Target, a PAAR motif-containing protein (possibly one domain of it): MPGQLLHLGATVMCAHSGPAQPTKTEPRVLINGMPAVTAVAPYTVAGCTLLQPPGPCLTAQWVSTATRVRIGGAPALLSDGRAQCTPTGTPLTVSATQTRVKGT
Starting binder, a 90-residue minibinder: GEDALEAKFEEAAELIREMIRGLDIDEEDLEVVMKDPDNPDITFTAILSSSDEEREEKDGKLLVRTRFRITATTPDGVETREFDHEFEAD

Predicted structure:
């Protein structure tokens, strides 16, 4: 169903409170003043608190993204999308982004 | 020149078209700013609104047409073009 569109300002964390950031943005396109983010590249995680194997979370790949909204030829990212961290296999959580626009 | 600017308008319009068929703009207009990677002094701005969407049933299919304007801000001034995108709704 529709989820809120992510941009660079979104708050995204691993399951162990490690902030996640995109490795690439779409700087040509600003959504409400912030660069758009897409599935073109993975996220990186810093500060994951799971210090025992299989942790810490280091990167994350999106496995569920927008199916209709594309930005610069790549699928948009949504607040109800799913990403999995490597090497932990645990999800990312989107706790905040923008509230004006949803997409599929 | 003008041919180069028209090509950039079309590129900006295509960025908007690939976005709008999946968007649901509920409360406030969406501002999309599209920067020209070759020319940092040129930007394209579109304001997208749910009120710019029209729906029509044709041959048992629901067609959605969205009209939008793109404004280019350049060192030489401001220019505006109108575009549309028609797609089949789910």
């Amino acid at each position: 169903m529709p989820g809120q569109l992510l941009h660079l300002g979104a708050t995204v964390m691993c399951a162990h409170s490690g902030p996640a950031q995109p490795t690439k943005t779409e700087p040509r396109v600003l959504i409400n003043g912030m660069p758009a983010v897409t599935a073109v590249a993975p996220y990186t995680v810093a500060g994951c608190t799971l210090l025992q194997p299989p942790g810490p979370c280091l990167t994350a790949q999106w496995v569920s993204t927008a199916t209709r909204v594309r930005i610069g030829g790549a699928p948009a990212l949504l607040s109800d999308g799913r990403a999995q961290c490597t090497p932990t296999g645990t999800p990312l959580t989107v706790s905040a982004t923008q509230t004006r626009v949803k997409g599929t | 020149g003008e041919d180069a600017l028209e090509a950039k308008f079309e590129e900006a319009a295509e960025l908007i078209r690939e976005m709008i068929r999946g968007l649901d703009i509920d409360e406030e207009d969406l501002e999309v700013v599209m920067k020209d990677p070759d020319n940092p002094d040129i930007t394209f701005t579109a304001i997208l609104s749910s009120s710019d969407e029209e729906r029509e049933e044709k041959d048992g299919k629901l067609l959605v047409r969205t009209r939008f304007r793109i404004t280019a801000t350049t060192p030489d001034g401001v220019e505006t073009r109108e575009f549309d995108h028609e797609f089949e709704a789910d």

The site was formed by two target strands, V29 to I31 and V101 to G103, with the loops around them, including R68 to G73. It mixed apolar side chains (V29, I31, V69, I71, V101) with many positive ones (R28, R68, R70, R100, K102). In the starting model, binder strand 1 paired with the target near K102 and T104, and binder strand 2 paired with R28, L30 and N32. Helix 1 of the binder lay over the loop from R68 to G73, where E18 hydrogen-bonded to the backbone of G72 and G73. L23, just after that helix, sat against V69 and V101. Structures and effects alike were computed, the effects from interface scores, and nothing was tested by experiment. Each candidate was compared with the incumbent, the best design so far, which at first was the starting binder.

The first candidate carried the change L15K, on helix 1 of the binder. Computed binding went down, and the incumbent stayed. L15 had made only light contact with the target's R28, V29 and G72, and K15 could not be placed with confidence. A likely reason is that lysine put a positive charge near R28 and gave up an apolar side chain near V29.

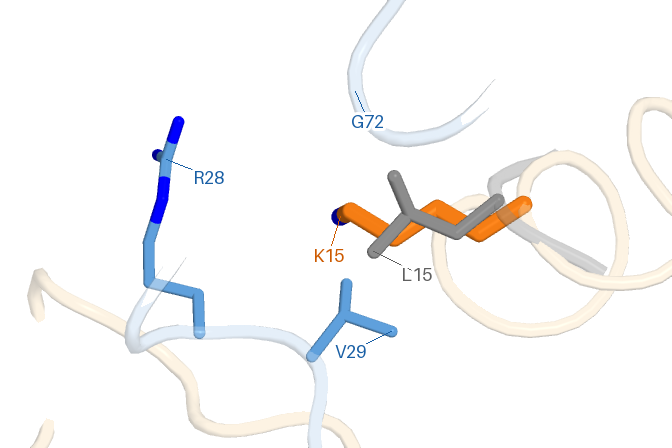
Close-up of L15K, with the old side chain in gray, the new one in orange and target residues R28, V29 and G72 in blue. In every panel, a dashed line is a polar contact in that particular model; a bond that most other predictions lack is treated as absent in the text.

V33T, on binder strand 2, was predicted to be neutral, so the incumbent was kept. V33 paired backbone to backbone with the target's L30 and also rested against its side chain. T33 did both. Threonine is close to valine in size, which probably explains why so little changed.

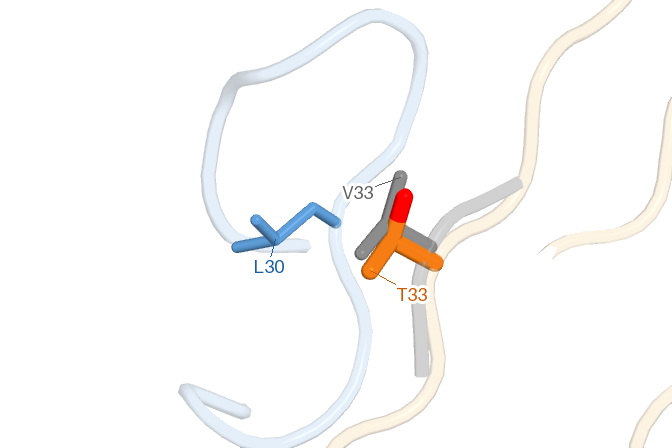
Close-up of V33T beside target residue L30.

T66R changed a residue on binder strand 5. It was computed to be favorable, and the candidate became the new incumbent. Neither T66 nor R66 had a steady contact with the target. Elsewhere, M19 of the binder now met I71 and D90 lay against R68, while I25 lost its contact with V101. These shifts accompanied the gain, but the contacts do not show how R66 would have caused it.

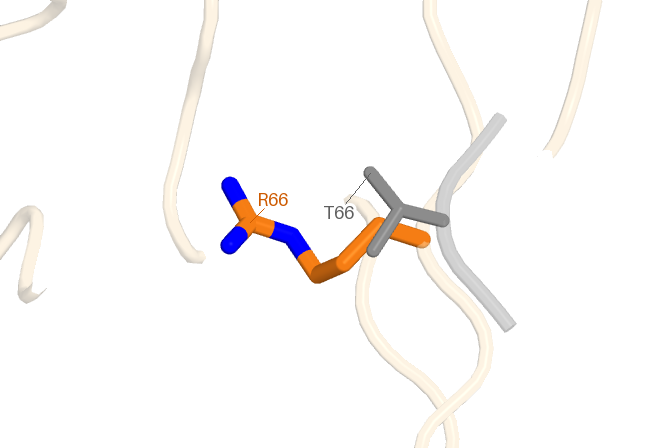
Close-up of T66R, where no target residue is close enough to be drawn.

With R66 in place, E28K reversed a charge in the loop after binder strand 1. Computed binding stayed about level, and the change was not carried forward. E28 had formed a salt bridge with the target's R100, whereas K28 only grazed that residue. Losing an ion pair and setting two positive charges near each other would usually be expected to hurt. The contacts do not explain why it made so little difference here.

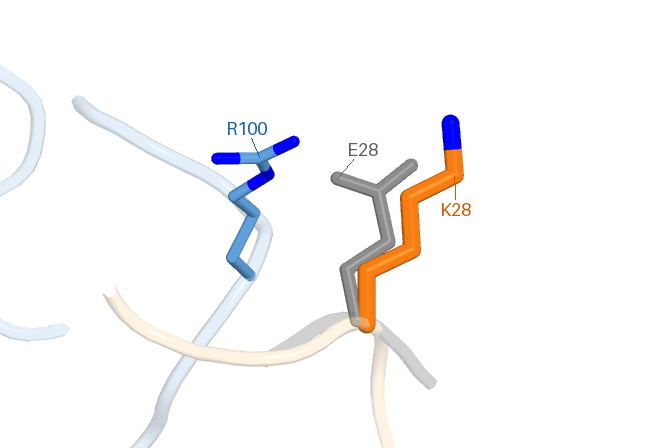
Close-up of E28K beside target residue R100.

L23E placed an acid in the loop after helix 1. It was predicted to destabilize the complex strongly, and the incumbent stood. L23 had nestled against V69 and V101 of the target, and no dependable contact was predicted for E23. The likely cause is that a charged side chain is a poor partner for two valines.

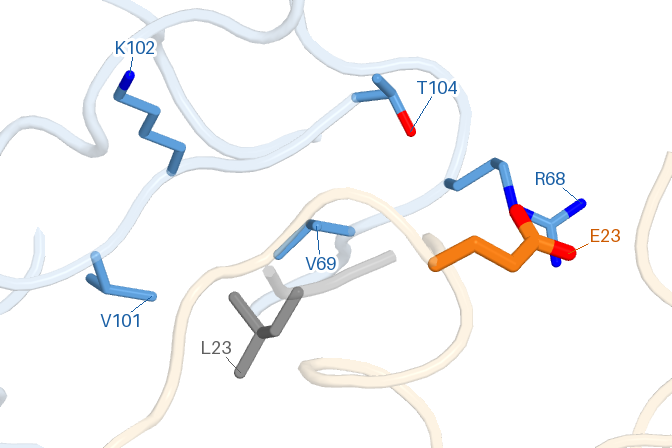
Close-up of L23E, laid onto the earlier design's pose, with target residues R68, V69, V101, K102 and T104.

G22T altered the residue just before it, at the end of helix 1. The change was computed to be highly unfavorable and was dropped. G22 had paired with the target's T104 through backbone hydrogen bonding, and T22 had no reliable placement. Glycine has no side chain, so the added bulk may have been what this close approach could not accept.

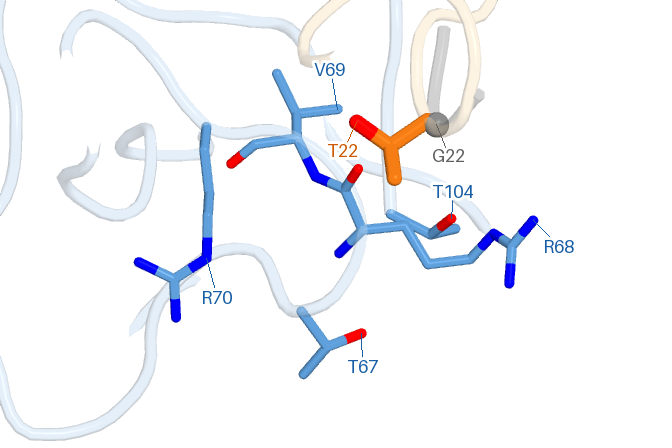
Close-up of G22T, laid onto the earlier design's pose, with target residues T67, R68, V69, R70 and T104.

D24S removed a negative charge from binder strand 1. It was predicted to be neutral, and D24 was retained. Both D24 and S24 paired with the target's K102 through the backbone and lay against its side chain. The acid's charge, though opposite to that of K102, apparently added little.

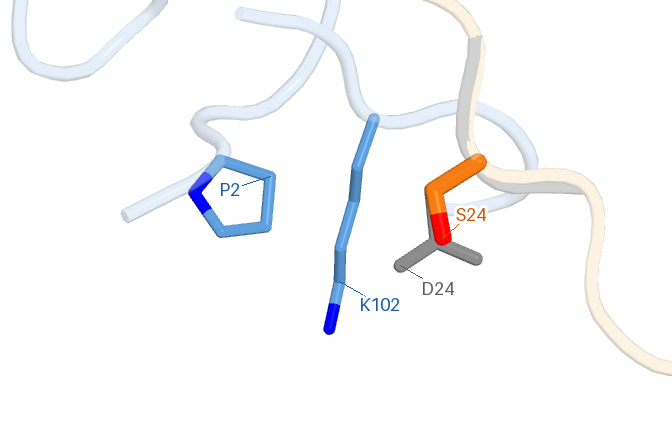
Close-up of D24S beside target residues P2 and K102.

F87D, on binder strand 6, was predicted to be deleterious, and the incumbent remained. F87 had touched the target's R68 only lightly, while D87 formed a salt bridge with it. At the same time V32 of the binder lost its contact with I31, and D90 no longer lay against R68. The new ion pair probably did not make up for the loss of a large aromatic side chain and of those neighboring contacts.

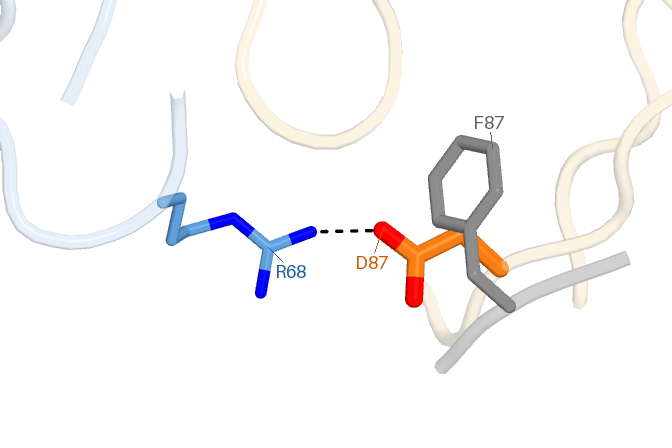
Close-up of F87D beside target residue R68.

L23R returned to the loop after helix 1, this time with a positive charge. Computed binding went down sharply, so L23 was kept. The leucine's contacts with V69 and V101 were replaced by an arginine with no trustworthy placement. As with glutamate, a charge facing the two valines is the likely problem, whatever its sign.

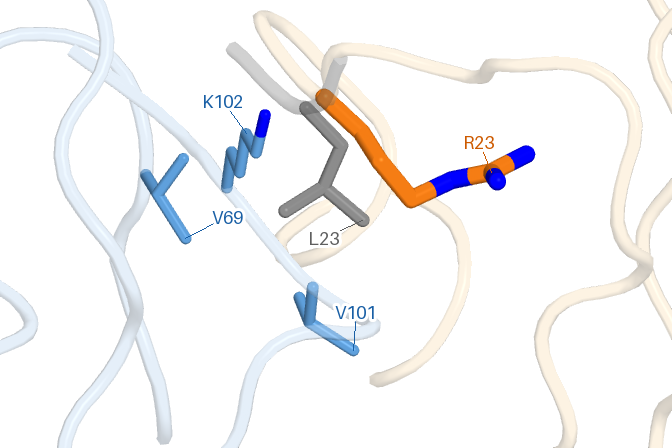
Close-up of L23R beside target residues V69, V101 and K102.

G22N put a polar side chain at the end of helix 1. It was predicted to be strongly deleterious and was not adopted. The backbone pairing between G22 and the target's T104 was no longer predicted with confidence. Asparagine, like threonine, brings bulk that glycine lacks, which again may be the reason.

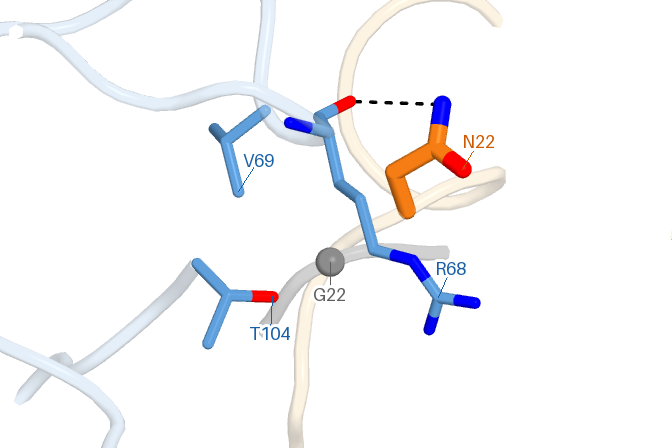
Close-up of G22N beside target residues R68, V69 and T104.

D24E kept the negative charge on binder strand 1 but lengthened the side chain. The effect was computed to be negligible, and the incumbent was unchanged. E24 repeated what D24 had done, pairing with K102 through the backbone and resting against its side chain. Because the pairing runs through the backbone, the side chain here may matter less.

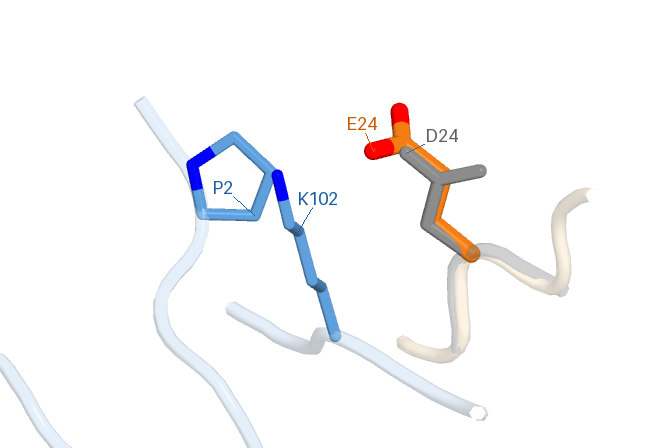
Close-up of D24E beside target residues P2 and K102.

M19E introduced an acid on helix 1, and the computed loss was large. The candidate was rejected. M19 had been in contact with the target's I71, and E19 was given no dependable position. Replacing a flexible apolar side chain with a charged one beside an isoleucine is the probable cause.

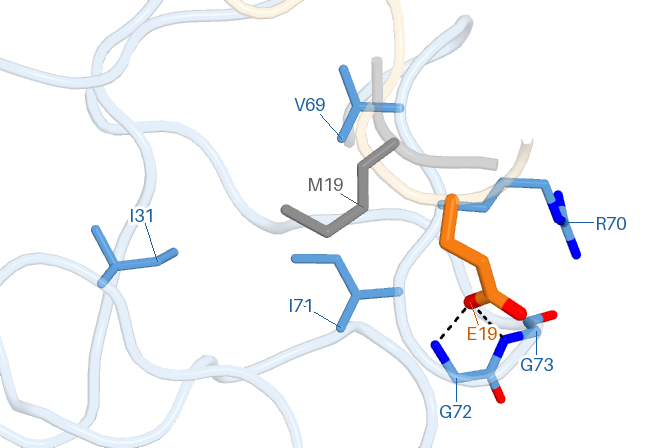
Close-up of M19E beside target residues I31, V69, R70, I71, G72 and G73.

D29E lengthened an acid in the loop between binder strands 1 and 2. It was predicted to be neutral and was left out. D29 had barely reached the target's N32, while the backbone of E29 hydrogen-bonded to R100. That extra bond brought no visible gain, and the contacts do not say why.

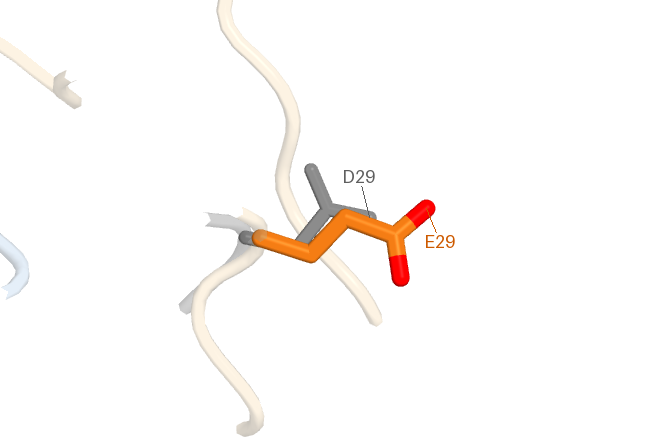
Close-up of D29E, where no target residue is close enough to be drawn.

L23P kept the loop position apolar but changed its shape. It was nonetheless computed to be very unfavorable, and the incumbent held. The contacts of L23 with V69 and V101 gave way to a proline without a confident placement. Being apolar was evidently not enough, and proline's smaller, rigid ring may have filled the space poorly.

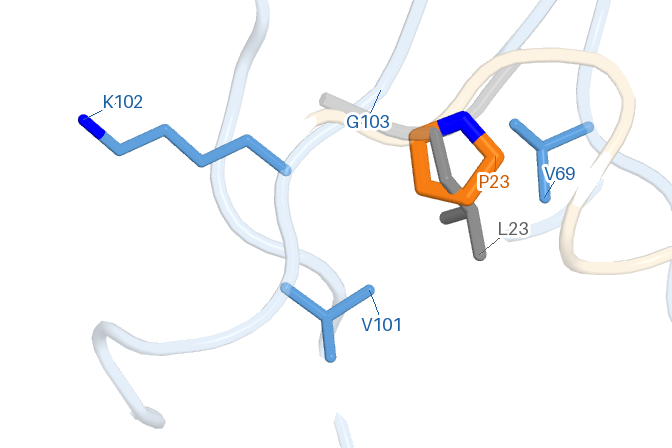
Close-up of L23P beside target residues V69, V101, K102 and G103.

L23Y offered an aromatic ring at the same position. This too was predicted to destabilize the complex by a wide margin, so the leucine stayed. Y23 had no reliable contact where L23 had met the two valines. Tyrosine is larger than leucine and carries a polar hydroxyl, and either could have counted against it.

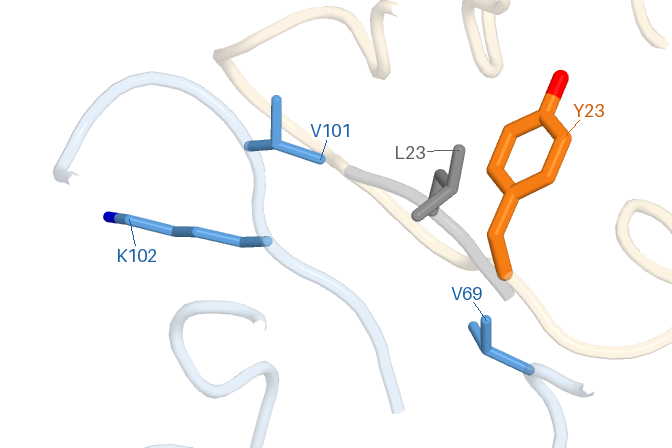
Close-up of L23Y beside target residues V69, V101 and K102.

G22Q gave the end of helix 1 a longer polar side chain. Computed binding fell heavily, and G22 was retained. The backbone pairing with T104 was once more not predicted with confidence. The result fits the same inference as threonine and asparagine did, that there is little room for a side chain here.

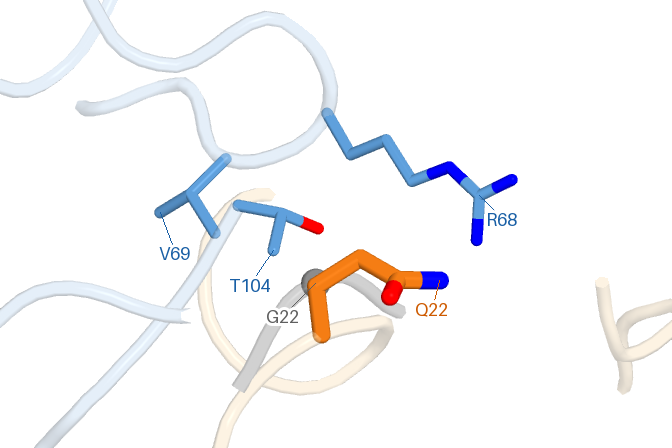
Close-up of G22Q beside target residues R68, V69 and T104.

M19R tested a positive charge on helix 1. It was predicted to be severely deleterious, and the incumbent kept its methionine. The contact between M19 and the target's I71 was not replaced by any dependable one from R19. Since the acid failed here as well, loss of an apolar side chain is a likelier reason than the sign of the charge.

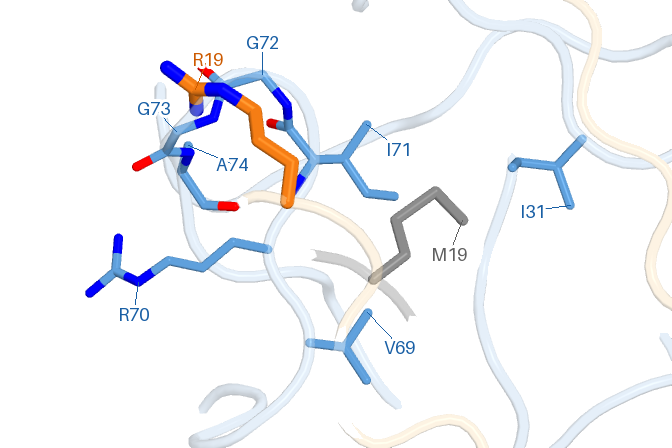
Close-up of M19R, laid onto the earlier design's pose, with target residues I31, V69, R70, I71, G72, G73 and A74.

D26E lengthened an acid on binder strand 1. It was computed to be favorable and was carried forward, so the incumbent now held R66 and E26. D26 had no steady contact with the target. E26 paired with R100 through the backbone and lay against both R100 and K102. The longer acid probably reached these two positive residues better.

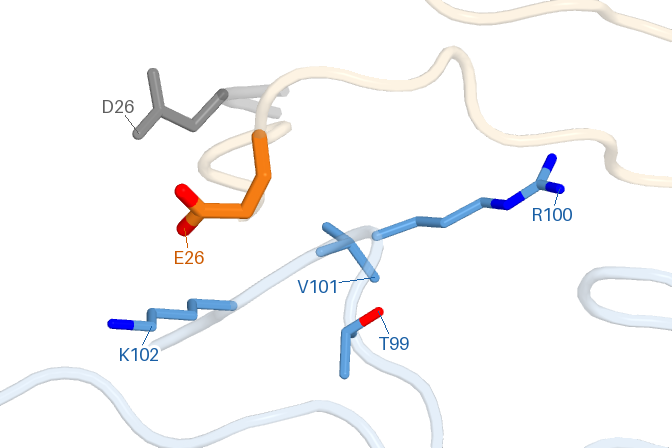
Close-up of D26E beside target residues T99, R100, V101 and K102.

E26Y then replaced that acid with an aromatic residue. Computed binding went up by a large step, and the candidate became the incumbent. E26's contacts with R100 and K102 gave way to packing of Y26 against V101. Elsewhere in the binder, L15 now met V29, M19 reached I31, and D24 hydrogen-bonded to T104, though D24 no longer lay against K102. The broad apolar face of tyrosine probably suited V101 better than an acid could.

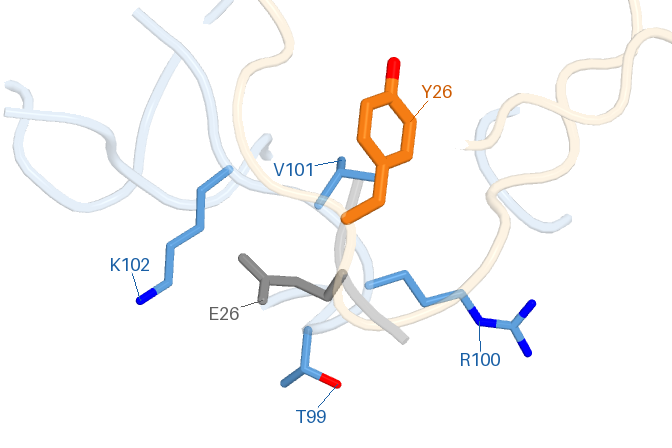
Close-up of E26Y beside target residues T99, R100, V101 and K102.

The best design overall was this one, which differs from the starting binder by T66R and D26Y and was predicted to bind far better: GEDALEAKFEEAAELIREMIRGLDIYEEDLEVVMKDPDNPDITFTAILSSSDEEREEKDGKLLVRRRFRITATTPDGVETREFDHEFEAD

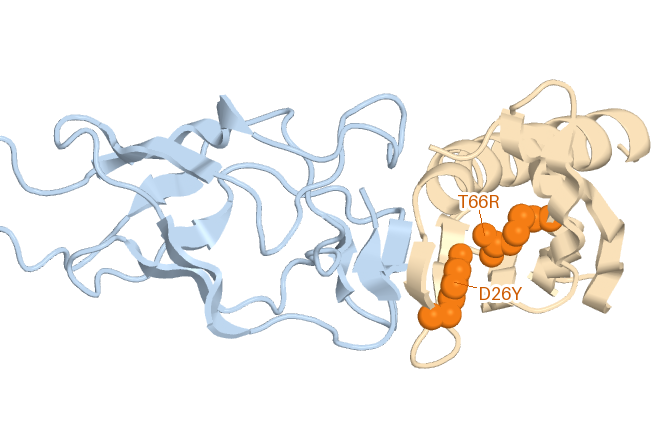
The whole final complex, with the target in pale blue, the binder in pale orange and the side chains that differ from the start as orange spheres.

The predictions favor a binder that brings a few well-chosen apolar side chains to this site and pairs its strands with the target's edges. Position 23 wants leucine against V69 and V101, since acid, base, proline and tyrosine all failed there. Position 19 wants an apolar side chain such as methionine near I31 and I71, and either charge was costly. Position 22 favors glycine beside T104, as all three larger residues tried were strongly unfavorable. Position 26 gained from a longer acid and much more from tyrosine against V101. At position 15, leucine was preferred to lysine near V29.

Backbone pairing with R28, L30, N32, R100, K102 and T104 runs through the final model. Where it persisted, the side chain could vary: serine or glutamate served at position 24 and threonine at 33, with little change. The target's many positive charges make acids reasonable partners, and E18 still hydrogen-bonds to the backbone of G72 and G73, although E18 itself was never varied. But a salt bridge alone is no guarantee. Losing the one to R100 at position 28 cost little, and gaining one to R68 at position 87 came with a worse result once phenylalanine was gone. Arginine at position 66 was favored for reasons the contacts leave open. What to avoid is clearest at the center: charge at positions 19 and 23, and any added side chain at 22.